# Side-chain swaps in a minibinder against a transhydrogenase subunit

Target, the NAD/NADP transhydrogenase alpha subunit (possibly a single domain of it): MPAVNFKLRWPDGQEMSGYSPSTIIYEHLCAGSSYALEDFILRAENALNAASERVKDVKGFYCSSAMDTLSALRYHARGFEGGQVQILDMQTAHAGQVNSGWSSF

Starting binder, 80 residues: GITLRITFDEEENTYILQIRHRGRLLTIRAEADDDDDNFVAFEISRRGREEVLDFPANADSELMERHQRRIARILRRILQ

A model of the two together, with the target as the first chain:
């Protein structure tokens, strides 16, 4: 089940990265397109909820990284009254082998 | 705070999440899924509740740090 990494630009020009655990997000957002803020949030909600439901159907758990992305998008959107959100890039991610050093939080 | 590391054991095809919290080390293992999955899922049980700590297998460094921070927040809640 391929994931999608995407990048967007908020109305103030700030960029943000997001993660979807399913390619369903391509049915809702297009790379290069711009959306009114409210329309973008509705599309993102639909896409990330559908992606999380697909993970639940396939793996038996709700994907927390999809819900984290949605929460981050909703939180950041509260800072704007309107404007356009541009999708800068969308890339299907394939399985890799994660390795990290120790990180403190 | 929480200190964590994710490594991969190639011989067992398994991801390993190591967590240091309050001087203790916790290790959680998750078998890699070769069937087109692009994330790793660590299962941890607390207070009769199962939590899944999912992690992107192939994200850029900004996304990786954000997800590690998210996992740390969940672990603080779980390991209180």
């Amino acid at each position: 089940m391929p994931a999608v990494n995407f990048k967007l630009r908020w109305p103030d020009g700030q960029e943000m990265s997001g993660y979807s655990p399913s390619t369903i997000i391509y049915e809702h957002l297009c790379a290069g397109s711009s959306y009114a803020l409210e329309d973008f949030i509705l599309r993102a909600e639909n896409a990330l909820n559908a992606a999380s439901e697909r993970v639940k159907d396939v793996k038996g758990f709700y994907c927390s990284s999809a819900m984290d992305t949605l929460s981050a998008l909703r939180y950041h959107a509260r800072g704007f009254e309107g404007g356009q959100v541009q999708i800068l890039d969308m890339q299907t991610a394939h399985a890799g082998q994660v390795n990290s050093g120790w990180s403190s939080f | 705070g929480i200190t964590l590391r994710i490594t991969f054991d190639e011989e067992e095809n398994t991801y390993i999440l190591q967590i240091r919290h309050r001087g203790r080390l916790l290790t959680i293992r998750a078998e890699a899924d070769d069937d087109d999955d692009n994330f790793v899922a660590f299962e941890i049980s607390r207070r009769g509740r199962e939590e899944v700590l999912d992690f992107p297998a192939n994200a850029d460094s900004e996304l990786m740090e954000r997800h590690q921070r998210r996992i740390a927040r969940i672990l603080r809640r779980i390991l209180q």

In the starting model, the binder's first strand paired with the target's C-terminal stretch, S100 to F105. Its fourth and fifth strands covered target F61 and the neighboring S64 and S65, while its helix ran past target S17, D68 and F105.

All structures and outcomes here came from computation, not measurement. Each variant was built on the current lead, initially the starting binder, and every swap refers to a binder position.

## 1. T3M and L63V

In simulations of the complex, this variant was predicted to bind more favorably than the starting binder. On the first strand, M3 traded threonine's hydrogen bond to target S104 for nonpolar contact, still touching target W102. On the helix, V63 kept target S17 and G18 and added Y19. Either swap may have improved the fit, and both were carried forward.

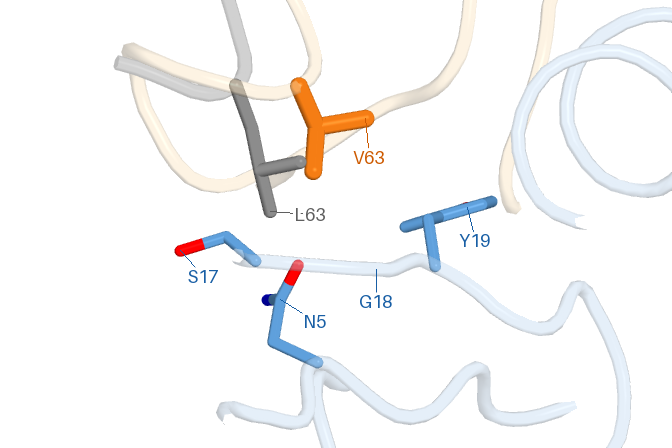
L63V beside target N5, S17, G18 and Y19, with the old side chain gray, the new one orange and target residues blue, as in all close-ups. Dashes in these pictures mark polar contacts in a single prediction; a bond that most other predictions lack is treated as absent in the text.

## 2. Q18L and A41Y

The predicted interaction with the target was essentially unaffected. On the second strand, L18 lay against target W102 as glutamine had, and on the fourth, Y41 met target F61 as alanine had. Neither side chain found a new partner, and the current lead stayed.

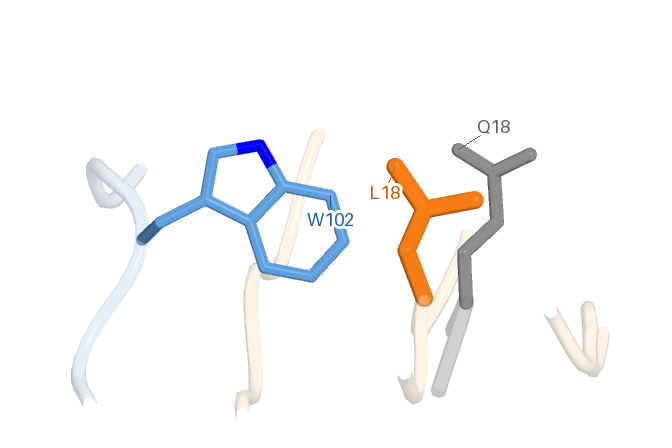
Q18L beside target W102.

## 3. D54L and E62W

For this pair, predicted binding was far lower, and the complex could not be modelled reliably. In the current lead, D54 on the fifth strand hydrogen-bonded to target S64, and E62 on the helix to target S17, each reaching both side chain and backbone. Leucine and tryptophan cannot replace a carboxylate as an acceptor, a plausible cause. The variant was dropped.

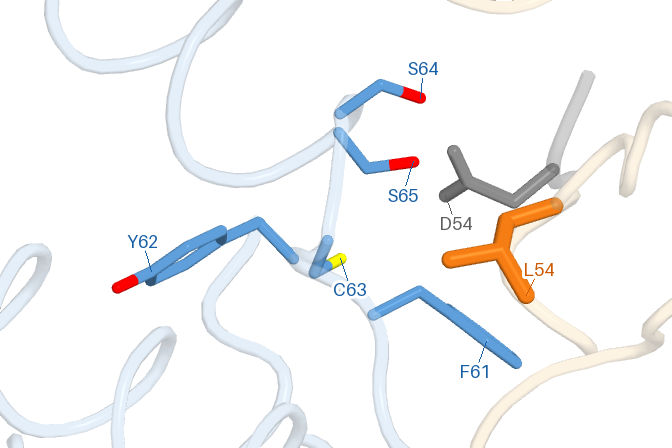
D54L beside target F61, Y62, C63, S64 and S65.

## 4. R5E and R66K

This variant was predicted to bind less favorably than the current lead and was set aside. E5, on the first strand, stayed against target G101 and W102 and added a hydrogen bond to W102. On the helix, K66 lost arginine's hold on the target S17 backbone and A72. That loss may have outweighed the new bond, though the charge reversal at position 5 could also have mattered.

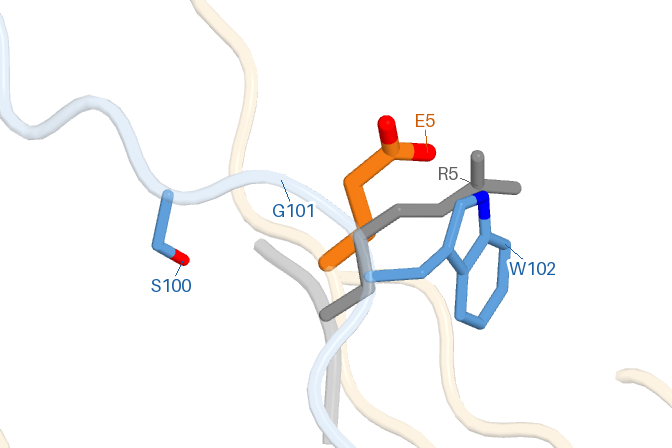
R5E beside target S100, G101 and W102.

## 5. I2W and I6N

The modelled interaction suffered, so neither first-strand swap was kept. W2 preserved the backbone pairing with target F105. N6 lost contact with target V98 and part of the backbone bonding to S100, while binder Y15 lost its hydrogen bond to target V98. Asparagine favors strands less than isoleucine does and may have loosened this edge, although W2 could have contributed.

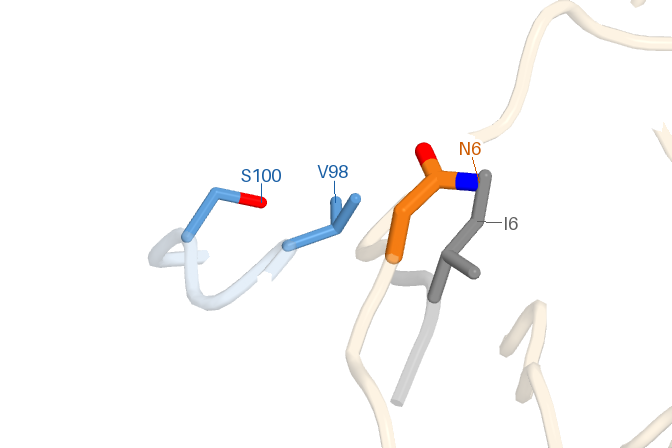
I6N beside target V98 and S100, with the old binder laid onto the new pose.

## 6. D60P, E65Q and H67R

With these three swaps, predicted binding was higher, and the variant became the current lead. On the helix, R67 replaced histidine's hydrogen bond to target D68 with a salt bridge and also bonded to target S65. In the preceding loop, P60 gave up a backbone bond to target N5 but rested against N5 and S17. Q65, like the glutamate before it, only grazed target F105. The charge pairing was an appealing explanation, but it was never tested alone.

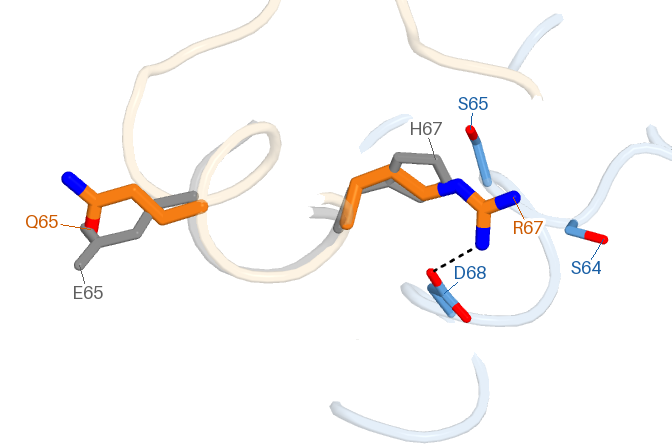
H67R and E65Q, with target S64, S65 and D68.

## 7. M3Y

In simulations, M3Y was predicted to bind about as favorably as the current lead. Tyrosine covered the same target residues, W102 and S104, so the position seemed to tolerate a ring without profiting from it. M3 was retained.

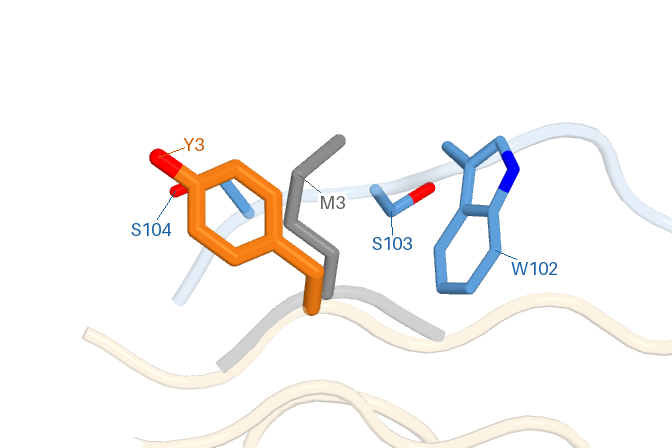
M3Y beside target W102, S103 and S104.

## 8. D37Q and N58D

The computed interaction was little changed by these loop swaps. Q37 touched target A95 as aspartate had. D58 kept the backbone bond to target N5 and added contacts with A93 and H94, including a hydrogen bond. The additions brought no clear advantage and were not carried forward.

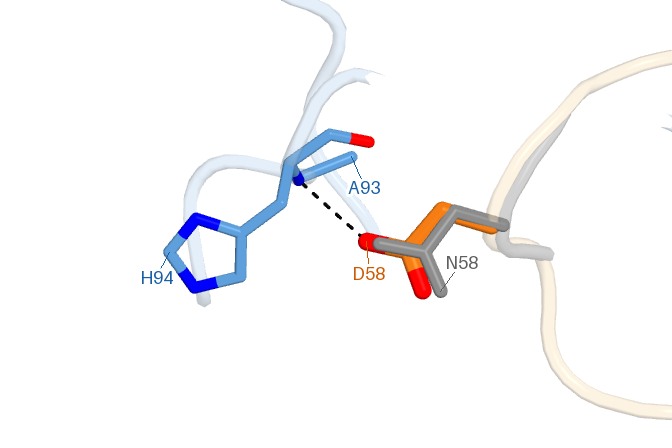
N58D beside target A93 and H94.

## 9. D54E and E62A

Here predicted binding was far lower, and the variant was discarded. The longer E54 still made aspartate's hydrogen bonds to target S64 and S65. A62, however, lost contact with target M16 and both kinds of hydrogen bond to S17. The contacts pointed toward position 62, without excluding a cost at 54.

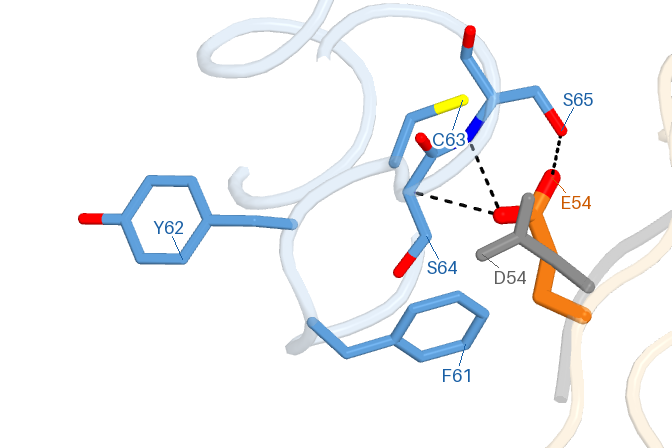
D54E beside target F61, Y62, C63, S64 and S65.

## 10. Y15M and Q68F

This variant was predicted to bind far less favorably than the current lead, which stayed. Y15, on the second strand, had touched target Q97 and bonded to the V98 backbone. Q68, on the helix, had bonded to target S100 and touched F105. Neither replacement held a lasting contact, and the binder shifted, losing first-strand contacts with target W102, S104 and F105. Both sites apparently helped seat the target's tail, but their effects could not be separated.

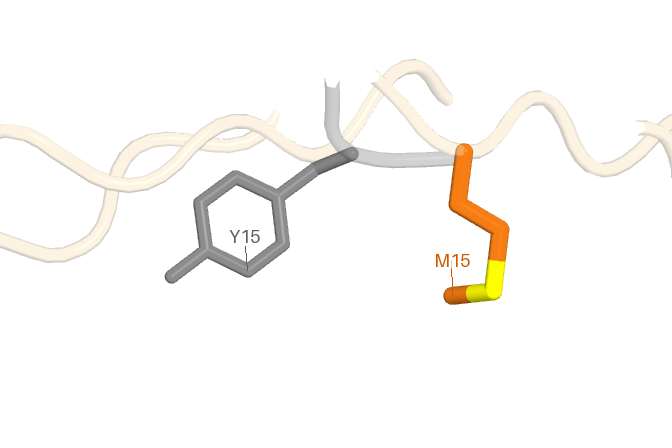
Y15M, with the old binder laid onto the new pose and no target residue close enough to draw.

## 11. F39L and Q68L

The predicted interaction benefited, and both swaps entered the current lead. On the fourth strand, L39 kept target V55 and F61, left K59, and reached Y19 and C63, suggesting that leucine fitted this largely nonpolar patch better. L68 gave up the bond to target S100 but stayed against F105, so that bond looked dispensable. Binder F8 also gained backbone pairing with target V98.

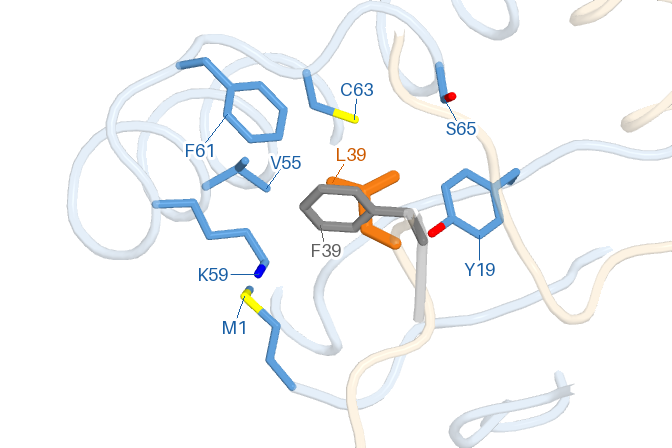
F39L among target M1, Y19, V55, K59, F61, C63 and S65.

## 12. M3P and D54K

For this variant, predicted binding was far lower, with no dependable bound arrangement. Proline removed the methionine that had covered target W102 and S104, and may have distorted the pairing strand. Lysine put a positive charge where a carboxylate had accepted hydrogen bonds from target S64 and S65. Either could have been disruptive, and neither was kept.

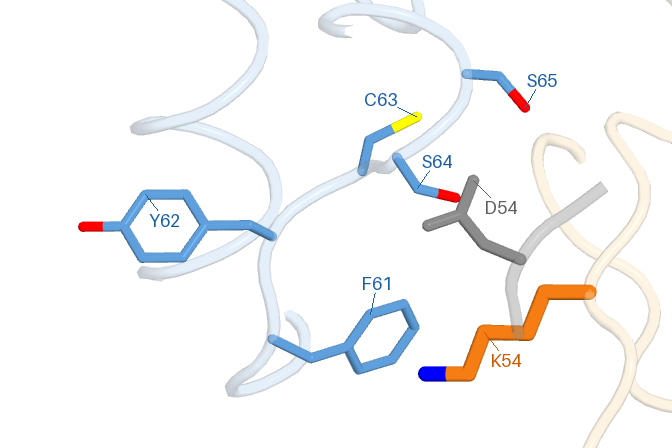
D54K beside target F61, Y62, C63, S64 and S65.

## 13. R76K

From the simulations, R76K was expected to bind about as favorably as the current lead. Near the end of the helix, lysine preserved the hydrogen bond to the target F105 backbone, though not arginine's broader contact with that residue. Either basic side chain seemed adequate, and R76 stayed.

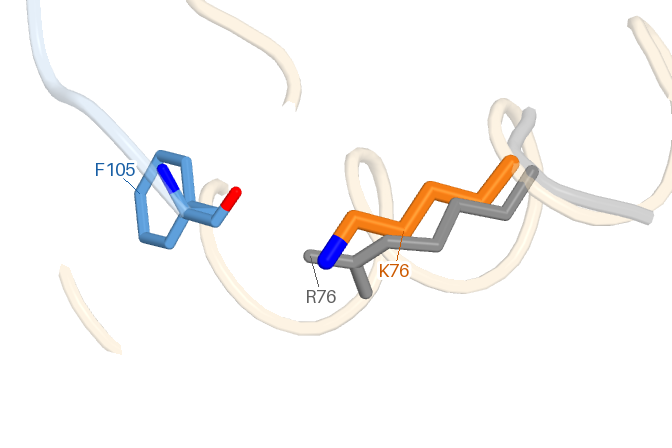
R76K beside target F105.

## 14. I6V

The modelled interaction benefited, and V6 joined the current lead. Valine lost contact with target V98 but kept the backbone bonds to S100, and neighboring binder T7 gained contact with target N99. N6 had also lost V98, so strand preference may have mattered more than that contact. The contacts did not clearly explain valine's advantage over isoleucine.

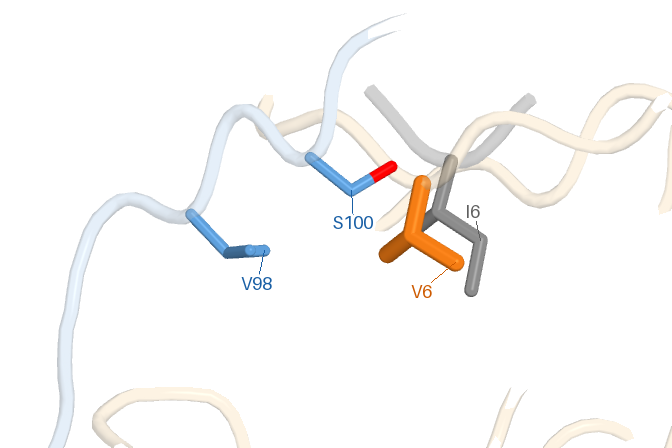
I6V beside target V98 and S100.

## 15. P56M and M64L

With these swaps, predicted binding was far lower, and no trustworthy complex emerged. P56, on the fifth strand, had rested against target Y19, and M64, on the helix, against target V98. Both replacements were nonpolar, so shape or the loss of proline's rigidity may have been responsible. The variant was dropped.

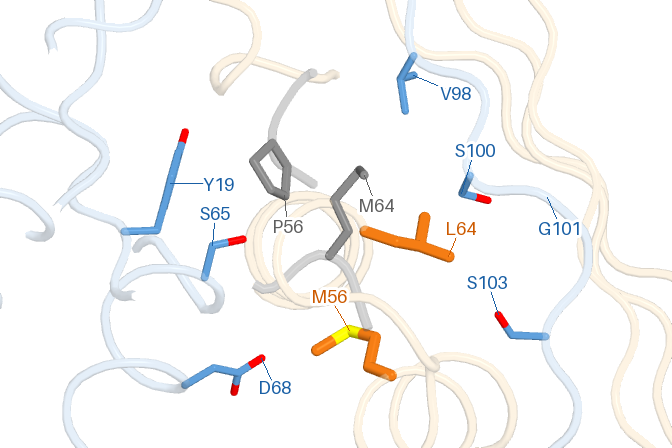
P56M and M64L laid onto the earlier design's pose, with target Y19, S65, D68, V98, S100, G101 and S103.

## 16. E62Y

The E62Y variant was predicted to bind far less favorably than the current lead and was not kept. Tyrosine bonded to the backbone of target S17 and G18, but lost the S17 side-chain bond and contact with M16. Binder D37 and N38 also lost their bonds to target M1. This lone swap suggested that glutamate's particular fit mattered, consistent with the variants carrying W62 and A62.

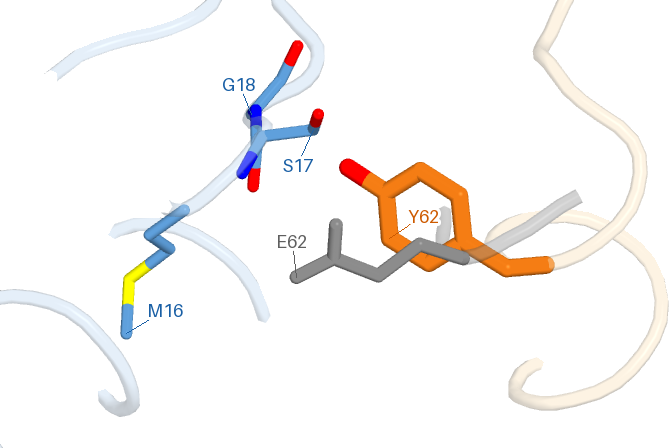
E62Y beside target M16, S17 and G18.

## The resulting design

Variant 14 was the best overall, with a confidently modelled interface and far better predicted binding than the start. It carried T3M, I6V, F39L, D60P, L63V, E65Q, H67R and Q68L.

Final sequence: GIMLRVTFDEEENTYILQIRHRGRLLTIRAEADDDDDNLVAFEISRRGREEVLDFPANAPSEVMQRRLRRIARILRRILQ

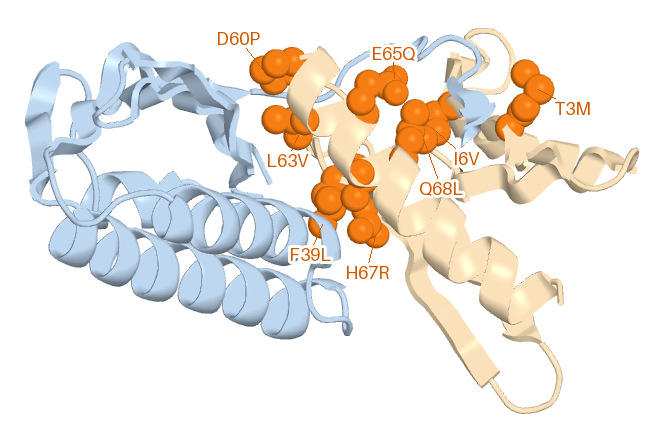
The whole final complex, target pale blue and binder pale orange, with side chains that differ from the start as orange spheres.

## What this target wants

The predictions favored a binder strand paired with the target's tail from V98 to F105, with valine at binder position 6 and methionine or tyrosine at 3. They favored E62 against target S17, the clearest side-chain requirement. They also favored keeping D54 against target S64 and S65, although it was never changed alone.

Combined swaps supported R67 near target D68, L39 in the patch around target F61, V63 by target Y19 and L68 against target F105. Binder positions 18, 37, 41, 58 and 76 tolerated the alternatives tried.

The predictions argued against replacing E62 and, less certainly because the swaps were paired, against proline or asparagine in the pairing strand, phenylalanine at 68, or disturbing binder Y15, P56, M64 and R66. Larger side chains and extra hydrogen bonds did not reliably improve predicted binding.